# Mutating an antibody against a Katanobacteria ATPase

The target is an ATPase from Katanobacteria, possibly just one domain of it. The binding site spans a helix, the loop leading into it, and neighbouring stretches of the fold.

Target sequence: MQELVKLKISGMHCASCAILIKDELGEVKGASNVKVDAKSGEGSVMLDTDIANVNDLLIAVEKAGYKAVVND

Starting antibody Fv: VH: EVQLLESGGGLVQPGGSLRLSCAASGFTLDKFAVSWVRQAPGKGLEWVSTIIGKKAIKYDAESVKGRFTISRDNSKNTLYLQMNSLRAEDTAVYYCAKHSPGIGGPGGGDGMDPWGQGTLVTVSS VL: QSALTQPRSVSGSPGQSVTISCTGTRSDVIANAFVSWYQQHPGKAPKVIIYDESKRASGVPDRFSGSKSGNTASLTISGLQAEDEADYYCSATEEGNDLFGGGTKVTVL

This is the structural model for those sequences.
Amino acid sequence: MQELVKLKISGMHCASCAILIKDELGEVKGASNVKVDAKSGEGSVMLDTDIANVNDLLIAVEKAGYKAVVND
Amino acid sequence: EVQLLESGGGLVQPGGSLRLSCAASGFTLDKFAVSWVRQAPGKGLEWVSTIIGKKAIKYDAESVKGRFTISRDNSKNTLYLQMNSLRAEDTAVYYCAKHSPGIGGPGGGDGMDPWGQGTLVTVSS
Amino acid sequence: QSALTQPRSVSGSPGQSVTISCTGTRSDVIANAFVSWYQQHPGKAPKVIIYDESKRASGVPDRFSGSKSGNTASLTISGLQAEDEADYYCSATEEGNDLFGGGTKVTVL
């Protein structure tokens, strides 16, 4: 099942940061349509919840060196 | 400690080619944005090219687009700049520099830290 | 022509403050970017001193401060010392392109 997950990402303060975070989020199996905006700190991911969960997205952001929370 | 060391500079004729290398240590190239920045003698800093992340997304300055190619070899943790069709205005010290993304503290943003010592490219007849 | 405009030079006596401006040639360049500042002594590689408009890099004295308002970023050096005599560059990233100002020579009188 596909769900749109919205993220608020802290510590993101450069244009290349958005690219690196998109890299890690895109590596999550079941993640697609990844968007990250460096200025606002907002991101969104379409997630196949049969394959992965929201926590996998949070871990991916942490691997890139940032922190995220789910933002409704 | 994080270090960058440029090499491969030298004297080359207009229209010639040269490949610069930047050996990185203390970090993994494909986890960061890394750039070439040049400085002509007595002039300011000019960004040349950037390679970003695992997918090697690349950006080039308009002045070098089509002539210069940034690349890297992750097994050697080495960044390259292939410079073709060189012109006199390409004469400069060429630096490689690591961007410090993902930091909530010092060194974040699009700040470049560290820089290498530079390698001189002279394009002259 | 640089997309970021800086004064060519500024000067001050020891202990005084100097401020360097960095203004986008388009009205939205600095407003929409993350700004960094670099110090370069003669014959040396540049060193980042301020990133994210106002955050000091590790080991940078707190007499260096940065700010941004609208389309202008500013670097202020208070308590000016002889070692602050150097060239200073602002930098901004716009959609993957890094932009540098033309540089400002700081002279300590």

All structures and binding changes here are computed, and none has been checked by experiment. Numbering is sequential along each chain. Antibody residues are marked VH or VL, and unmarked residues belong to the target.

At the start, VH Ile52 rests on the helix at Ser16, Ile19 and Leu20, while VH Lys54 pairs with Glu24. VL Phe34 covers His13, Cys14 and Ala38, and VH Gly102 makes a backbone hydrogen bond to Tyr66.

## Glycine in place of VH Ala33, glutamate of VH Asp110, lysine of VL Glu94, arginine of VL Asn97

With these mutations, is binding tightened or loosened? Loosened, the prediction suggests.

VH Asp110 originally sits against Cys14 and hydrogen-bonds to the Ala15 backbone, an arrangement that longer glutamate might spoil. VH Ala33 only grazes the helix, and neither VL residue has a steady contact. The mutant cannot be placed reliably, so the cause stays open.

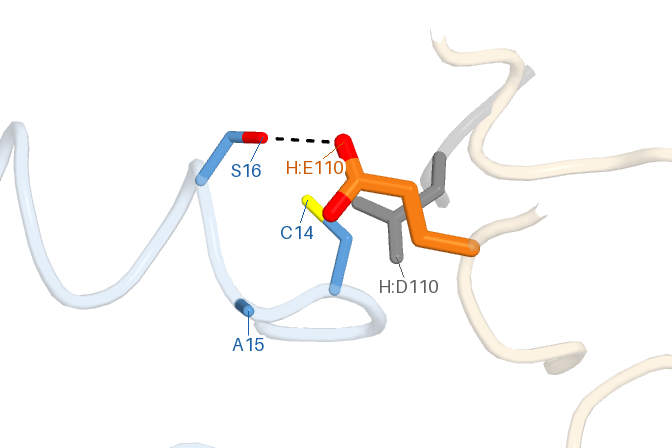
Glutamate (new, orange) in place of VH Asp110 (old, gray), beside target Cys14, Ala15 and Ser16 (blue). The close-ups each come from a single predicted structure, whose polar contacts are dashed; the description keeps to bonds found in a majority of the models.

## Threonine in place of VH Gly53, glutamine of VH Ile57, histidine of VH Ile103, isoleucine of VL Phe34

Is this set likely to hurt the interaction? Yes, it is predicted to bind less well than the starting design.

Of the replaced residues, only VL Phe34 makes substantial contact, and isoleucine may cover His13 and Cys14 less well than a flat ring. Without a trustworthy model of the complex, that remains a guess.

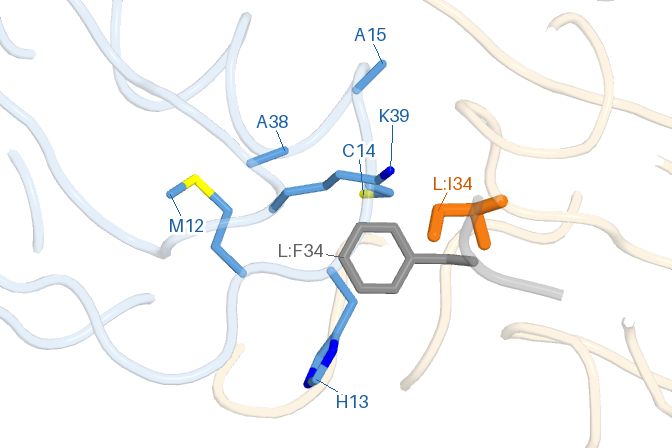
Isoleucine in place of VL Phe34, near target His13, Cys14 and Ala38.

## Arginine in place of VH Gly53, phenylalanine of VH Tyr59 and VH His99, lysine of VL Asn32

Does this combination damage binding? It does: predicted binding suffers, and the starting design stays.

VH Gly53 lies close to Leu20 and Asp23, where arginine may lack room. VH Tyr59 leans on Ile19, and lysine at VL 32 could repel Lys39. No dependable structure emerges to separate these effects.

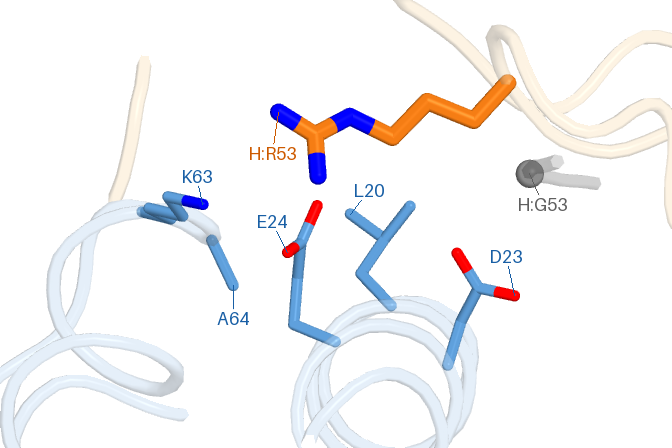
Arginine in place of VH Gly53, near target Leu20, Asp23 and Glu24.

## Valine in place of VH Gly105

Does valine here bring stronger binding? No, the design is predicted to roughly match the start.

Neither residue holds a steady contact from this spot in CDR-H3, the third VH binding loop. A salt bridge appears between VH Lys55 and Glu27 without evident benefit, and the mutation is set aside.

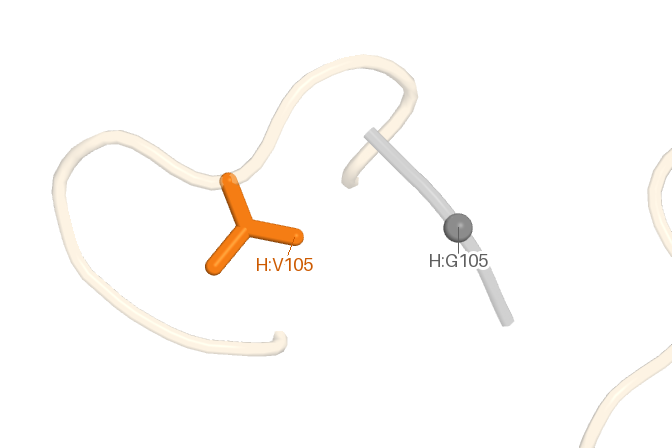
Valine in place of VH Gly105, with the old binder laid onto the new pose and no target residue nearby.

## Glycine in place of VH Ala33, glutamate of VH Ile103, leucine of VH Gly104, valine of VH Gly109

Do these mutations improve, impair or maintain binding? They are expected to maintain it, so the starting design stays.

The new glycine, glutamate and leucine find no lasting partner, and VH Val109 skims His13 and Cys14 as glycine did. Another salt bridge, from VL Glu53 to Lys39, comes with no net gain.

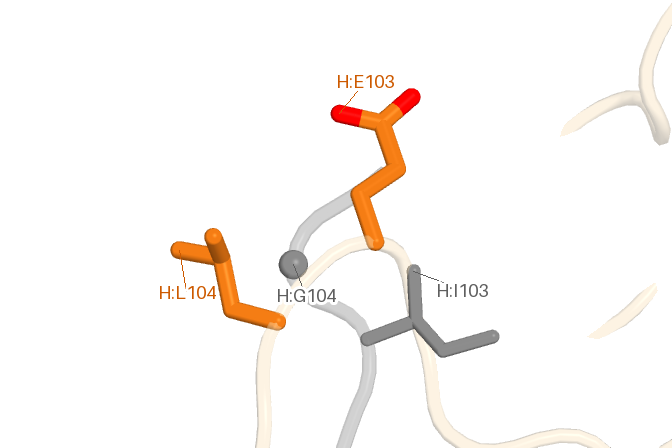
Leucine in place of VH Gly104 and glutamate in place of VH Ile103, with the old binder overlaid on the new pose and no target residue nearby.

## Proline in place of VH Ser100, glycine of VH Pro101, leucine of VH Gly104, valine of VH Gly105

How does this design compare with the start? It far outperforms it in predicted affinity and becomes the best design so far.

VH Pro100 settles on Cys14, where serine had no steady contact, while VH Gly101 only brushes Tyr66. VH Leu104 lies against Gly65, Tyr66 and Lys67 and forms a backbone-to-backbone hydrogen bond with Gly65, which VH Val105 also touches. Elsewhere, VH Asp110 gives up its packing against Cys14.

The same leucine and valine made no steady contact in earlier designs. Moving the proline may reshape the loop so that they reach the target, but no single mutation can take the credit.

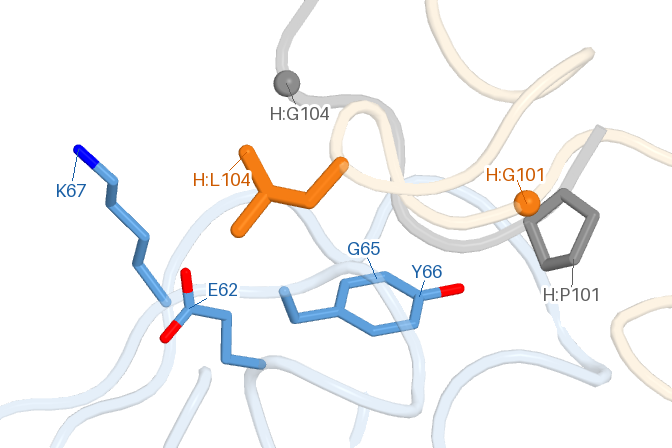
Leucine in place of VH Gly104 and glycine in place of VH Pro101, with the old binder overlaid on the new pose, near target Glu62, Gly65, Tyr66 and Lys67.

## Aspartate in place of VL Thr93

Does aspartate tighten or loosen binding? It tightens it in the prediction, and the mutation is carried forward.

Threonine simply rests against Ala15, whereas aspartate hydrogen-bonds to its backbone. Ala15 begins a helix, where exposed backbone NH groups tend to welcome a negative side chain, which probably explains the gain. VL Phe34 also picks up Met12, although some VH contacts with Asp23 and Glu24 disappear.

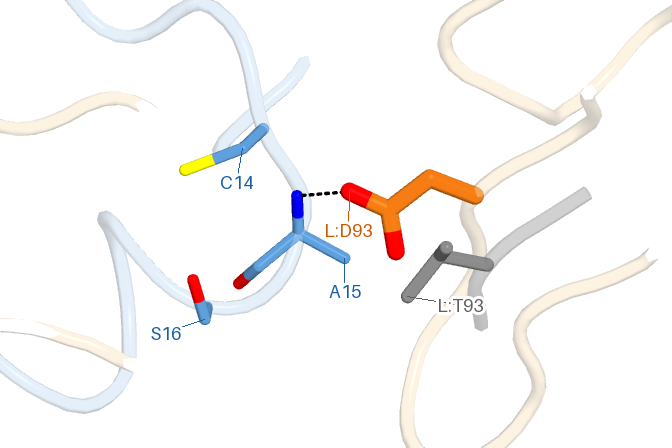
Aspartate in place of VL Thr93, beside target Cys14, Ala15 and Ser16.

## Glutamate in place of VH Ile103

Is glutamate likely to hurt the interaction? No, predicted binding stays about level with the best design so far, which keeps isoleucine.

Both residues bond to Gly65 backbone to backbone, a contact that plausibly depends little on the side chain.

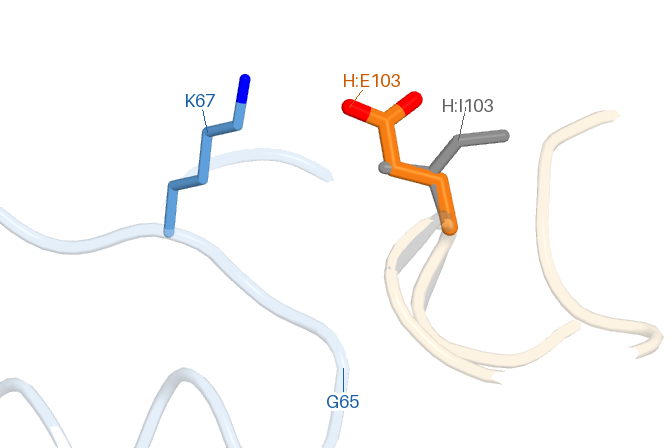
Glutamate in place of VH Ile103, near target Gly65 and Lys67.

## Tryptophan in place of VH Phe32

Does the larger ring damage binding? It does, and the predicted loss is large.

Either ring only grazes Leu20. Elsewhere, VH Leu104 loses Glu62 and VL Lys55 loses His13, while other contacts form, including VH Tyr59 with Ile19. Extra bulk may disturb neighbouring loops, but the contacts do not explain so steep a drop.

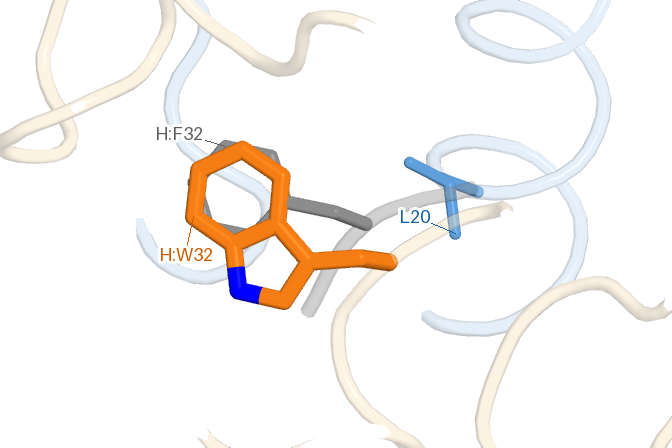
Tryptophan in place of VH Phe32, near target Leu20.

## Histidine in place of VH Ile52, tyrosine of VH Pro100, VH Ile103 and VL Asp93

Does this set bind more strongly than the best design so far? No, computed binding weakens sharply.

It replaces the isoleucine on the helix, the proline on Cys14 and the aspartate at Ala15 all at once. Aromatic rings may fit these spots poorly, though the mutant's position is too uncertain to tell.

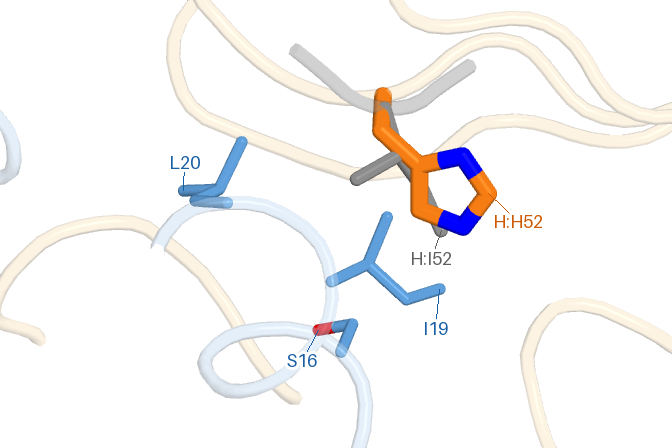
Histidine in place of VH Ile52, beside target Ser16, Ile19 and Leu20.

## Glutamine in place of VH Gly102

Does glutamine improve, impair or maintain binding? It is expected to impair it severely.

Glutamine presses against Leu20, Ala64, Gly65 and Tyr66, but glycine's backbone hydrogen bond to Tyr66 is gone. Having no side chain probably lets the loop approach or bend as that bond requires, and the added packing does not compensate.

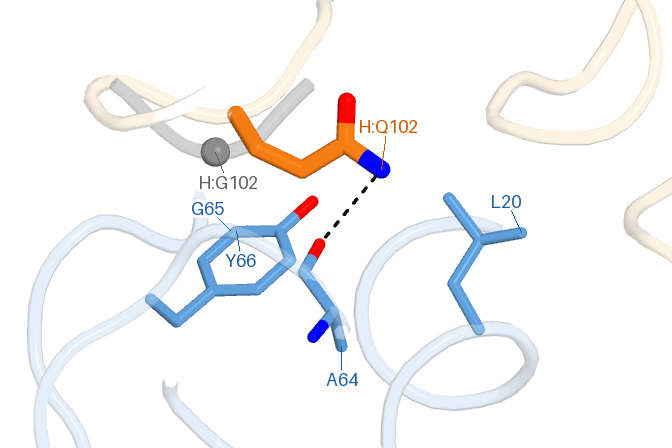
Glutamine in place of VH Gly102, among target Leu20, Ala64, Gly65 and Tyr66.

## Asparagine in place of VH Lys31

How does this design compare with the best design so far? Predicted affinity matches closely, and lysine stays.

Lysine only skims Leu20, Glu24 and Lys63, and asparagine just Leu20, so the position seems peripheral. The salt bridge from VH Lys55 to Glu27 again appears without a clear gain.

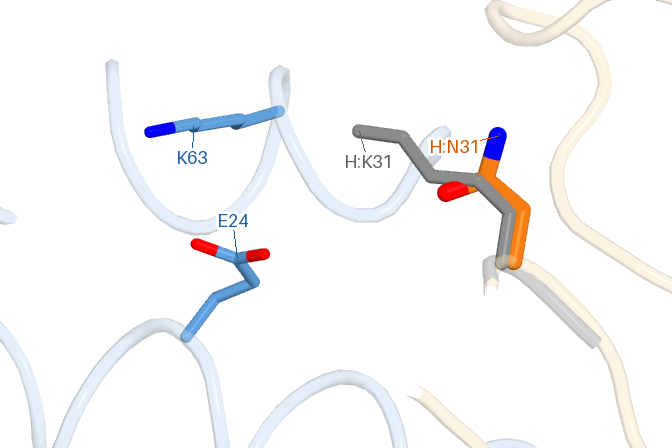
Asparagine in place of VH Lys31, near target Glu24 and Lys63.

## Tyrosine in place of VH Ile57, VH Pro100 and VH Gly102, isoleucine of VH Tyr59

With these mutations, is binding tightened or loosened? Greatly loosened, according to the prediction.

VH Ile57 and VH Tyr59 touch the helix only lightly, whereas VH Pro100 and VH Gly102 engage Cys14 and Tyr66. Crowding in CDR-H3 would fit the glutamine result, but there is no reliable structure to confirm it.

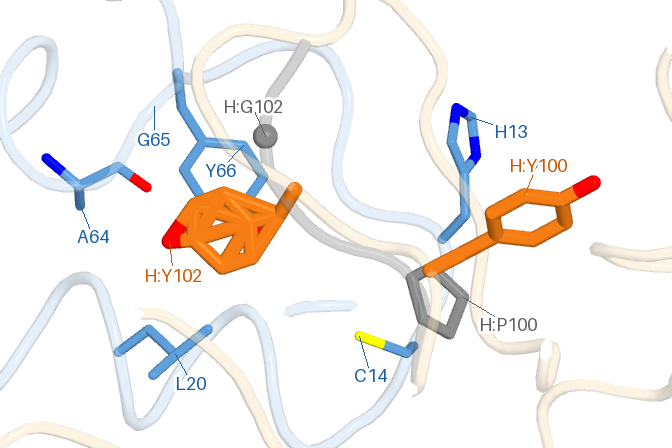
Tyrosine in place of VH Gly102 and VH Pro100, laid onto the earlier design's pose near target His13, Cys14, Leu20 and Tyr66.

## Serine in place of VL Ala31

Is serine likely to hurt the interaction? No, it is predicted to stay about the same.

Neither small side chain steadily touches the target, so the added hydroxyl seems to have nothing to do. Alanine is retained.

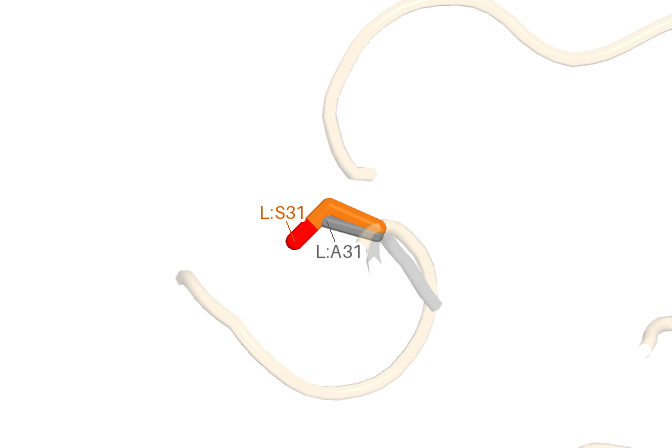
Serine in place of VL Ala31, with no target residue close enough to draw.

## Aspartate in place of VH Leu104

Does aspartate here damage binding? It does: modelled binding falls below that of the best design so far.

Aspartate gains a salt bridge with Lys67 but loses leucine's packing against Glu62, Gly65 and Lys67, along with the backbone bond to Gly65. The charge pair apparently cannot replace that fit, and nearby Glu62 may repel it.

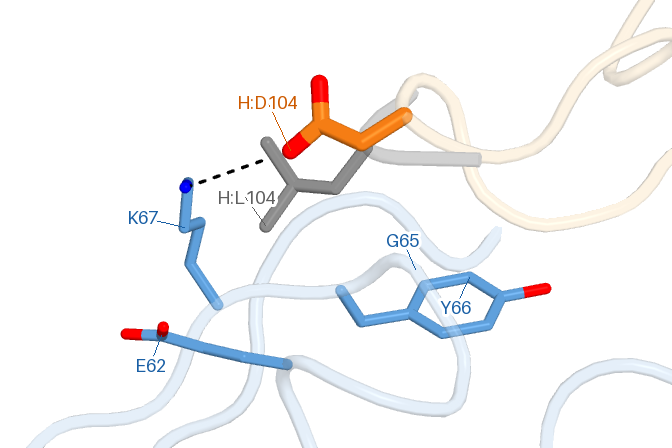
Aspartate in place of VH Leu104, near target Glu62, Gly65, Tyr66 and Lys67.

## What this target wants

The best design overall carries the mutations to VH Pro100, VH Gly101, VH Leu104, VH Val105 and VL Asp93. It is predicted to bind far better than the start, with moderate confidence in its modelled interface.

Final sequence: VH: EVQLLESGGGLVQPGGSLRLSCAASGFTLDKFAVSWVRQAPGKGLEWVSTIIGKKAIKYDAESVKGRFTISRDNSKNTLYLQMNSLRAEDTAVYYCAKHPGGILVPGGGDGMDPWGQGTLVTVSS VL: QSALTQPRSVSGSPGQSVTISCTGTRSDVIANAFVSWYQQHPGKAPKVIIYDESKRASGVPDRFSGSKSGNTASLTISGLQAEDEADYYCSADEEGNDLFGGGTKVTVL

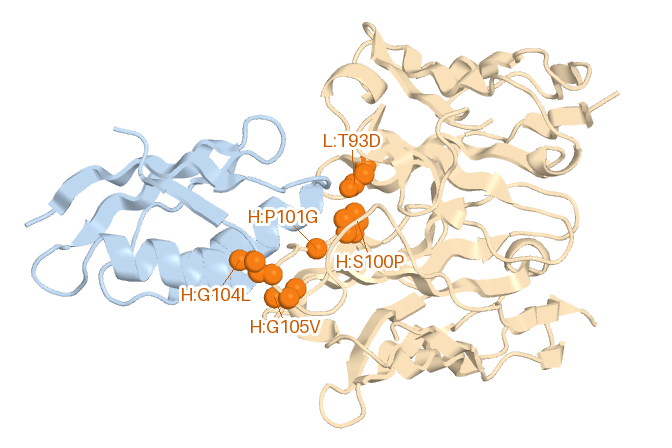
The final complex, with the target pale blue, the antibody pale orange and the mutated side chains as orange spheres.

The predictions favor a CDR-H3 that bonds through its backbone to Gly65 and Tyr66, with glycine at VH 102, a nonpolar leucine at VH 104 and, less certainly, proline at VH 100 against Cys14. They also favor a short hydrogen-bond acceptor at VL 93, facing the Ala15 backbone.

Aliphatic VH Ile52 on the helix and aromatic VL Phe34 over the His13 loop look worth keeping, though neither was mutated alone. Around them, VH Lys54 pairs with Glu24 and Glu27, and VL Glu53 with Lys39.

VH 31, VH 103 and VL 31 tolerate the single mutations tried. The predictions argue against a large side chain at VH 102, a bigger ring at VH 32, and trading the packing at VH 104 for a salt bridge.